Target, a bacterial DUF3768 domain-containing protein: MHDENATQMAALNGQARRSFDGCRVVITQGIQALGEASISSVLSAVRQFDAFTCDNDPFGEQDFGQITHDGHSIFWKFDYYDLDFTMHSPDPSDPSVTARILTVMLAEEY

Starting nanobody, numbered sequentially rather than by an antibody scheme: QVQLVETGGGLVQPGGSLRLSCTASGFTFSFYDMTWYRQAPGKQRELVAVIRSSGGRTNYTDSVRGRFTISRDNTKNMVYLQMNSLKPEDTAVYYCNVRYSDSWGQGTQVTVSS

The predicted pose of the binder on its target:
Amino acid sequence: MHDENATQMAALNGQARRSFDGCRVVITQGIQALGEASISSVLSAVRQFDAFTCDNDPFGEQDFGQITHDGHSIFWKFDYYDLDFTMHSPDPSDPSVTARILTVMLAEEY
Amino acid sequence: QVQLVETGGGLVQPGGSLRLSCTASGFTFSFYDMTWYRQAPGKQRELVAVIRSSGGRTNYTDSVRGRFTISRDNTKNMVYLQMNSLKPEDTAVYYCNVRYSDSWGQGTQVTVSS
Repeated sequence: MHDENATQMAALNGQARRSFDGCRVVITQGIQALGEASISSVLSAVRQFDAFTCDNDPFGEQDFGQITHDGHSIFWKFDYYDLDFTMHSPDPSDPSVTARILTVMLAEEY
Repeated sequence: QVQLVETGGGLVQPGGSLRLSCTASGFTFSFYDMTWYRQAPGKQRELVAVIRSSGGRTNYTDSVRGRFTISRDNTKNMVYLQMNSLKPEDTAVYYCNVRYSDSWGQGTQVTVSS
């Protein structure tokens, strides 16, 4: 069972992932190389991702997922920085002190 | 090259305890969340426990919650799994891993049998 902080994190991450609002979306060189149509499809699949399990989301924060596109294994992942991007956020559950980064990458880039 | 070496397995009676250790090298250990998995014969590998890179937060699969404790020592690049109140269903090869990684060591066998 996940604690209240994990529930709040999952809500913030889920809203940001589905809307791309409240985060900065970064795509890696490997994703860019797939081409514009594939990039669009990958980002749509990330926004629609809902296949969380206890195994793949063990903290219940919904901060990572894997999708497959045209035979490529693709990860998406949240990271949390302070607003100046100098260190980890002092409180990732507080958007007022957190820069939330959603990175989409090939699994081999991880 | 990521290297993971699991030790501490053995044969133990139900209700007994074991402490598993994992020595990690080939990467900056303190940057990564670490996991313990187990795999019983004929079954898929399953997550047992996970610990954040800082060591401050942990979680467990329901079947081991309250019986197993994951911990880490970032100065020694070690991850531990304290297993108490062991049951026959805990019998498996146990693996540590970097969270989200597919690099695996040889594992360590835990057998719980009367």

All structures and binding outcomes here are predicted by a model, and none has been measured.

## Mutant 1: S54D/R57K

With S54D/R57K in CDR2, the nanobody is predicted to bind more tightly. Arg57 forms salt bridges with target Asp3 and Glu61, while Lys57 keeps only the Glu61 bridge and rests against target Phe59. Lysine may suit this spot by offering a hydrocarbon stem to the ring and a charge to the acid. Neither Ser54 nor Asp54 makes lasting contact, though the two replacements cannot be credited separately. This mutant becomes the working design.

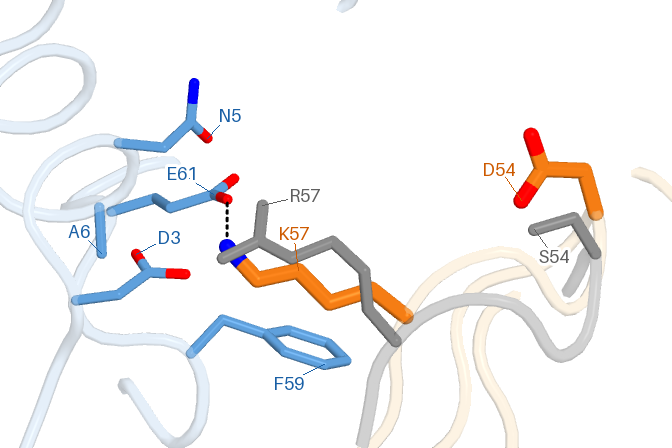
S54D/R57K with target Asp3, Phe59 and Glu61, showing old side chains in gray, new ones in orange and target residues in blue. Dashes in these pictures mark polar contacts in a single prediction; a bond that most other predictions lack is treated as absent in the text.

## Mutant 2: R99V/Y100F

R99V/Y100F, in CDR3, is strongly disfavored by the calculation. In the working design, Arg99 lies against target Pro58 and Phe59 and pairs with Asp63. Tyr100 hydrogen-bonds to the backbone of target Asn56 and contacts Asn56, Phe64 and Phe75. Valine is short and uncharged, and phenylalanine lacks the hydroxyl, so either could matter. The mutant cannot be placed reliably on the target and is dropped.

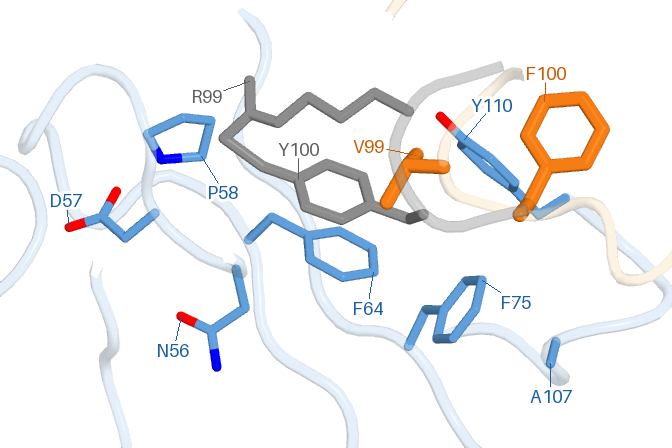
R99V/Y100F overlaid on the working design's pose, with target Asn56, Pro58, Phe64 and Phe75.

## Mutant 3: Y100P

Y100P reduces predicted binding. Proline still touches Phe64 and Phe75 on the target's strands, but both the hydrogen bond and the packing with Asn56 disappear. Its small ring probably cannot span the gap between those strands and the Asn56 loop, and it may also constrain CDR3. Tyr100 stays.

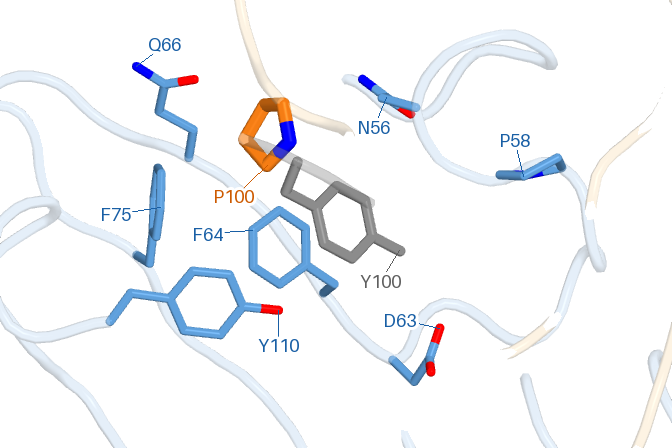
Y100P with target Asn56, Phe64 and Phe75.

## Mutant 4: Y32F/K57R/Y100K

The combination Y32F/K57R/Y100K is predicted to destabilize the complex greatly. Tyr32, in CDR1, normally lies against target Tyr110 and hydrogen-bonds to its backbone. The mutant removes the Tyr32 hydroxyl, restores arginine beside target Glu61, and puts a charge where Tyr100 meets target Phe64 and Phe75. Lysine seems a poor substitute on that nonpolar patch, but with no dependable model of the complex the cause remains open. None of the three is kept.

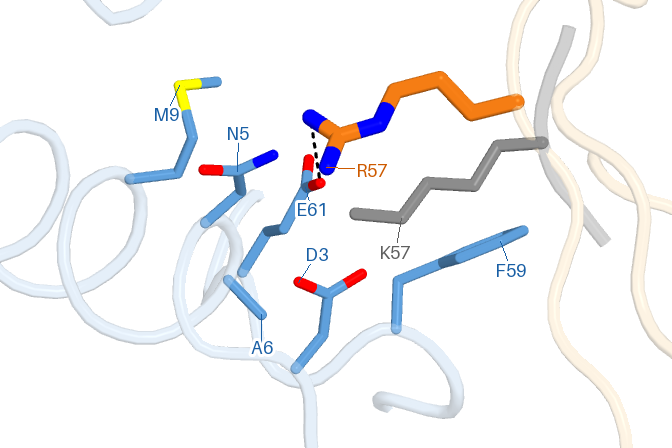
The K57R replacement with target Asp3, Phe59 and Glu61.

## Mutant 5: V50M/R52K/T58L

Predicted binding falls with V50M/R52K/T58L, all in CDR2. Before the change, Val50 sits against target Pro58 and Phe59, Arg52 contacts Phe59 and bridges to Glu61 and Asp63, and Thr58 only grazes Phe59. Lysine preserves the charge, while the longer methionine might crowd the target loop. That is tentative, since the mutant's placement is uncertain. The working design stands.

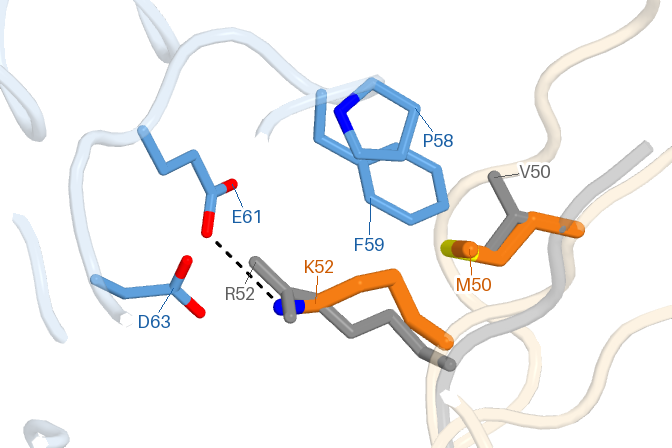
V50M and R52K with target Pro58, Phe59, Glu61 and Asp63.

## Mutant 6: D33V

D33V, in CDR1, is predicted to bind far more weakly. Asp33 makes only glancing contact with target Phe59, yet the valine mutant has no well-defined binding position. The contacts do not explain so large an effect, although the aspartate might help organize the nanobody's own loops. Asp33 is retained.

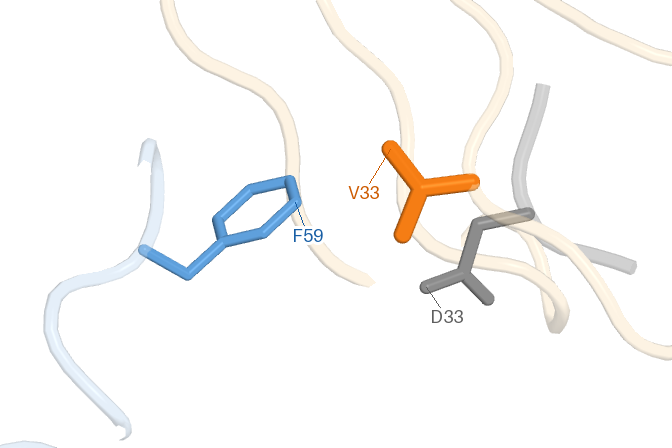
D33V beside target Phe59.

## Mutant 7: Y32F

On its own, Y32F is disfavored by the calculation. Phe32 still meets target Tyr110, but the hydrogen bond to that residue's backbone is gone, and the nanobody's Tyr100 loses touch with target Phe75. Because only a hydroxyl is removed, that group appears to help seat the nanobody. The working design keeps Tyr32.

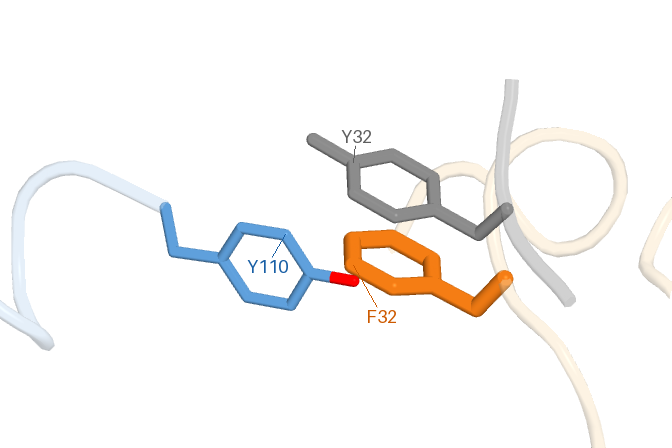
Y32F beside target Tyr110.

## Mutant 8: R52K/N59Q/R99F

R52K/N59Q/R99F is predicted to stabilize the complex. In CDR2, Lys52 reproduces the arginine's contacts with target Phe59, Glu61 and Asp63. Gln59 stays against target Phe59 but lacks the hydrogen bond that Asn59 makes to the Pro58 backbone. In CDR3, Phe99 gives up the Asp63 salt bridge and the Phe59 contact. It nestles among target Asn56, Pro58 and Phe64, and its backbone hydrogen-bonds to Tyr110.

Elsewhere, the nanobody's Lys57 gains a hydrogen bond to target Asn5 and its Val98 meets target Tyr110, while Tyr100 loses its hydrogen bond to Asn56. An aromatic ring between a proline and a phenylalanine is a plausible source of the gain, though it is not tested alone. All three replacements enter the working design.

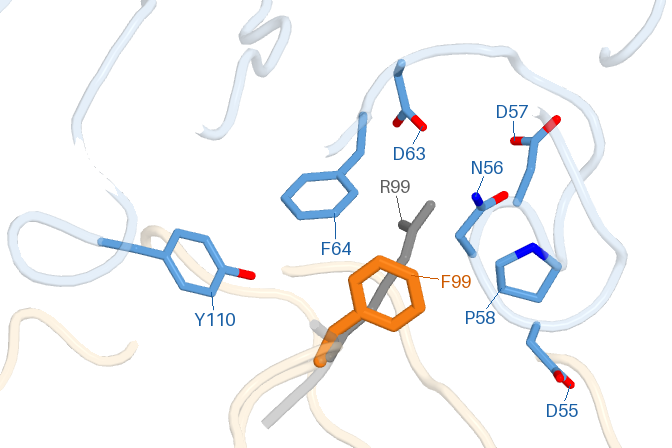
The R99F replacement with target Asn56, Pro58, Asp63, Phe64 and Tyr110.

## Mutant 9: K52R

Reverting position 52 with K52R improves predicted binding. Both side chains contact target Phe59 and form salt bridges with Glu61 and Asp63, so the partners alone do not explain the difference. Arginine's broad, flat guanidinium group may engage the acids and the ring more effectively. This also suggests that Mutant 8 gains from its other replacements, in spite of Lys52. Arg52 is carried forward.

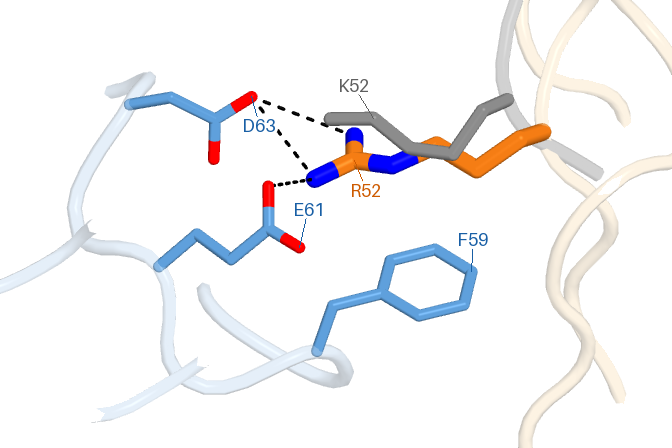
K52R with target Phe59, Glu61 and Asp63.

## Mutant 10: Y32L/Y100P

For Y32L/Y100P, predicted binding drops sharply. Leucine has neither the ring nor the hydroxyl that Tyr32 presents to target Tyr110. Proline replaces a Tyr100 that now covers target Asn56, Phe64, Gln66 and Phe75. The model finds no convincing arrangement of the complex. Earlier single replacements at each position are unfavorable, so both may contribute here, and both tyrosines remain.

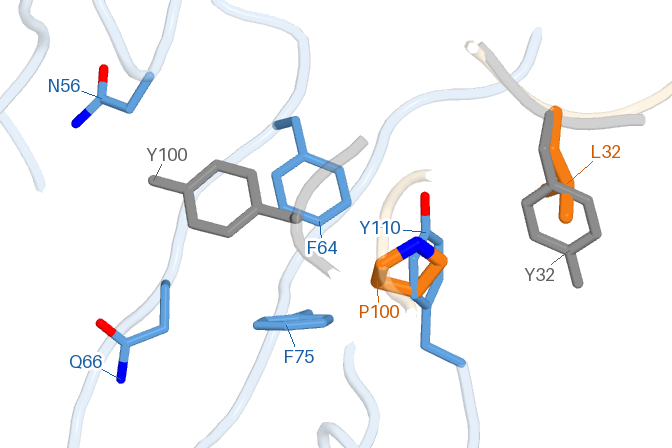
Y32L/Y100P overlaid on the working design's pose, with target Asn56, Phe64, Phe75 and Tyr110.

## Mutant 11: Y32Q/V50P/R52S

The calculation heavily disfavors Y32Q/V50P/R52S. Glutamine removes the ring facing target Tyr110, and serine lacks the reach and charge that Arg52 offers to target Glu61 and Asp63. Proline could distort the strand that holds Val50 against target Pro58 and Phe59. No trustworthy binding mode emerges to separate these effects, and the mutant is set aside.

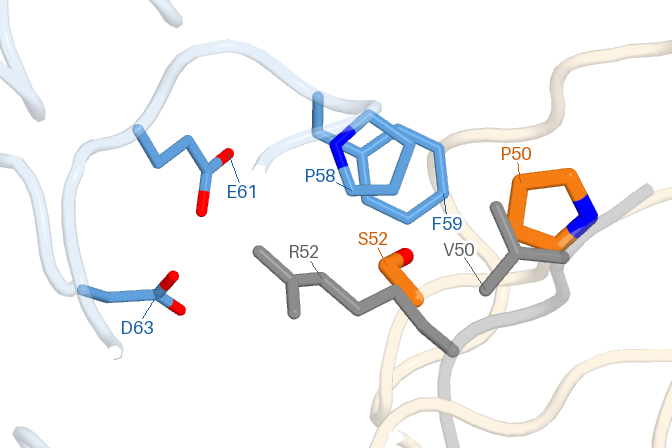
V50P and R52S with target Pro58, Phe59, Glu61 and Asp63.

## Mutant 12: Y32P/Y100L

Y32P/Y100L is predicted to bind much more weakly. Pro32 has no persistent contact in place of the tyrosine's hold on target Tyr110. Leu100 keeps target Asn56 and Phe64 but no longer reaches Gln66 or Phe75. The nanobody shifts, with its Val50 leaving target Pro58 and its Phe31 meeting target Tyr81, Met87 and His88. These new contacts apparently do not compensate, which suggests that the tyrosines help set the orientation. Neither replacement is adopted.

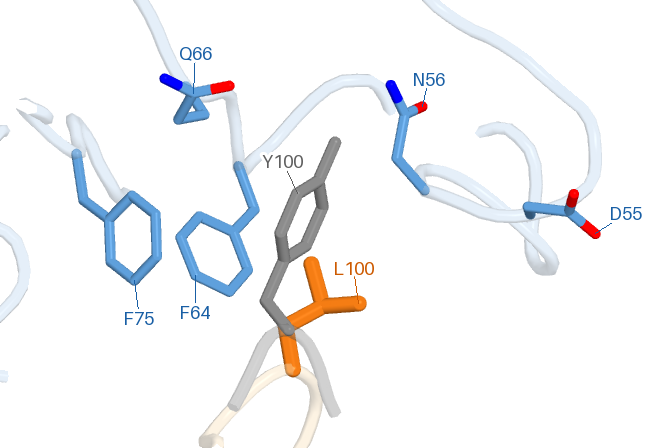
The Y100L replacement with target Asn56, Phe64, Gln66 and Phe75.

## Mutant 13: Y32F/I51E

A large loss of predicted binding follows Y32F/I51E. Phe32 again lacks the hydroxyl for bonding to target Tyr110, and this time the complex is too uncertain to inspect. Ile51, in CDR2, only brushes target Phe59, but this position usually points into a nanobody's core, where a charge could unsettle the loop. The working design is unchanged.

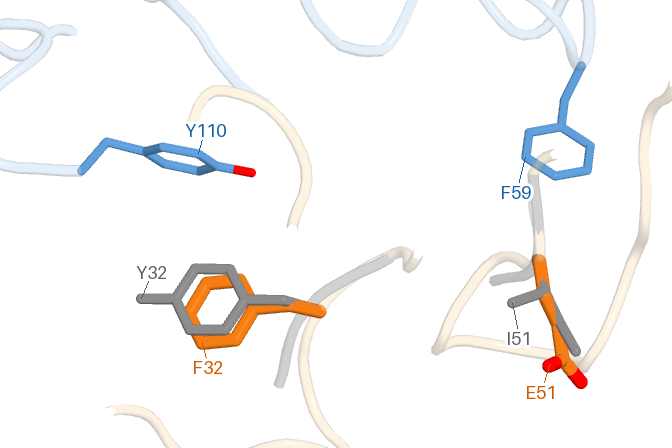
Y32F/I51E overlaid on the working design's pose, with target Phe59 and Tyr110.

## Mutant 14: I51F/R52Y

I51F/R52Y is predicted to be strongly destabilizing to the complex. Tyrosine could in principle lie against target Phe59, but it cannot replace the salt bridges from Arg52 to Glu61 and Asp63. Phenylalanine also adds bulk at position 51, which has little target contact to begin with. Either may be responsible, as the model cannot settle on a placement. Ile51 and Arg52 stay.

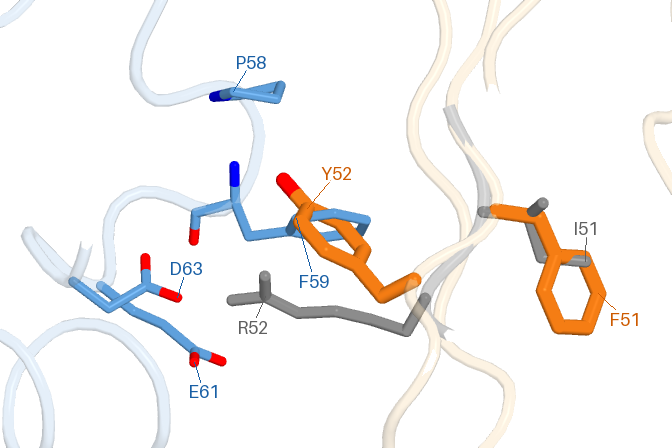
I51F/R52Y overlaid on the working design's pose, with target Phe59, Glu61 and Asp63.

## Mutant 15: Y100W

With Y100W, the nanobody is predicted to bind more tightly. Tryptophan retains the tyrosine's contacts with target Asn56, Phe64 and Phe75, and trades Gln66 for Asp55. The larger indole ring probably covers more of the surface between the target's loop and strands, consistent with the loss seen for the much smaller proline. Trp100 joins the working design.

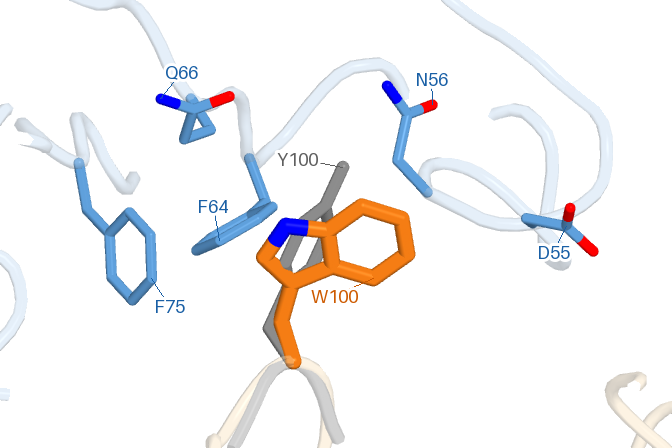
Y100W with target Asp55, Asn56, Phe64, Gln66 and Phe75.

## Mutant 16: F99Y

F99Y is predicted to destabilize the complex. Tyr99 gains hydrogen bonds to the backbone of target Asp55 and Asn56, and keeps the Pro58 contact and the backbone bond to Tyr110. However, it loses the phenylalanine's packing with Asn56 and Phe64, and neighboring Trp100 trades target Asp55 for Gln66. Satisfying the hydroxyl may pull the ring from its nonpolar seat, at a cost the new bonds do not repay. Phe99 is kept.

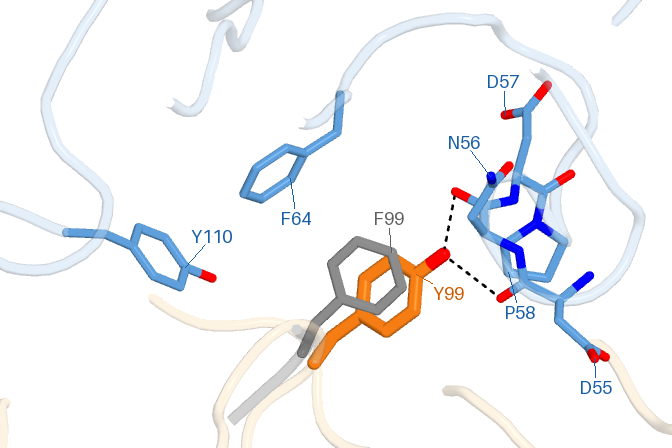
F99Y with target Asp55, Asn56, Pro58, Phe64 and Tyr110.

## Mutant 17: T58S

T58S leaves predicted binding essentially unchanged. Threonine and serine at this CDR2 position both merely skim target Phe59, so the missing methyl group seems to contribute little. The working design retains Thr58.

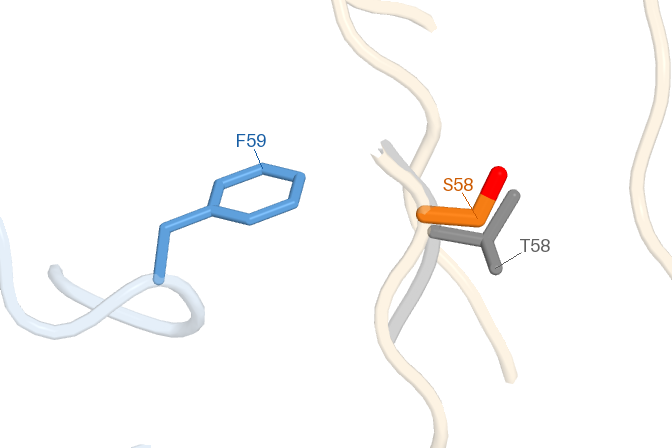
T58S beside target Phe59.

## What the predictions favor

The best design is Mutant 15, carrying S54D/R57K/N59Q/R99F/Y100W. Its interface is modelled with confidence, and it is predicted to bind far more tightly than the starting nanobody.

Final sequence: QVQLVETGGGLVQPGGSLRLSCTASGFTFSFYDMTWYRQAPGKQRELVAVIRSDGGKTQYTDSVRGRFTISRDNTKNMVYLQMNSLKPEDTAVYYCNVFWSDSWGQGTQVTVSS

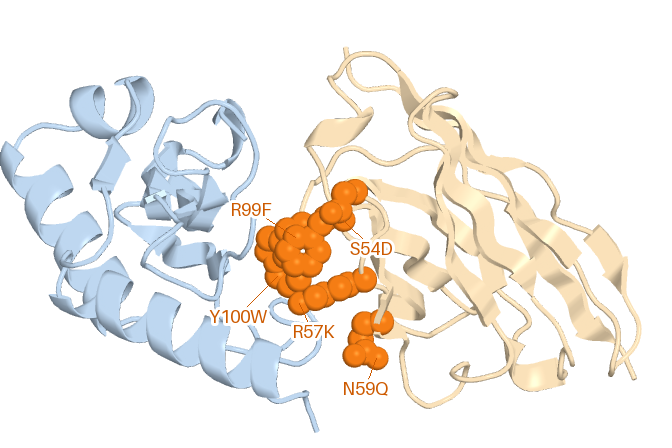
The whole final complex, with the target in pale blue, the nanobody in pale orange and side chains that differ from the start as orange spheres.

In CDR3, the predictions favor aromatic side chains over the target surface formed by Asn56, Pro58, Phe64 and Phe75. Phenylalanine is preferred to tyrosine at position 99, and tryptophan to tyrosine at 100. Beside them, target Tyr110 is held by the nanobody's Val98, the Phe99 backbone and Tyr32, where the hydroxyl appears to matter.

In CDR2, the favored arrangement surrounds target Phe59 with Val50, Arg52, Lys57 and Gln59, and meets the nearby acids with positive charge. Arginine is preferred to lysine at 52, facing Glu61 and Asp63, while Lys57 reaches Glu61 and Asn5. Position 58 tolerates serine, and the separate value of Asp54 is unknown.

The calculations argue against proline at 100, valine in place of Asp33, and removing the Tyr32 hydroxyl or adding one to Phe99. Replacing Val50 or Ile51, losing the charge at 52, or using other nonaromatic residues at 99 and 100 also looks risky, though that evidence comes only from combined replacements.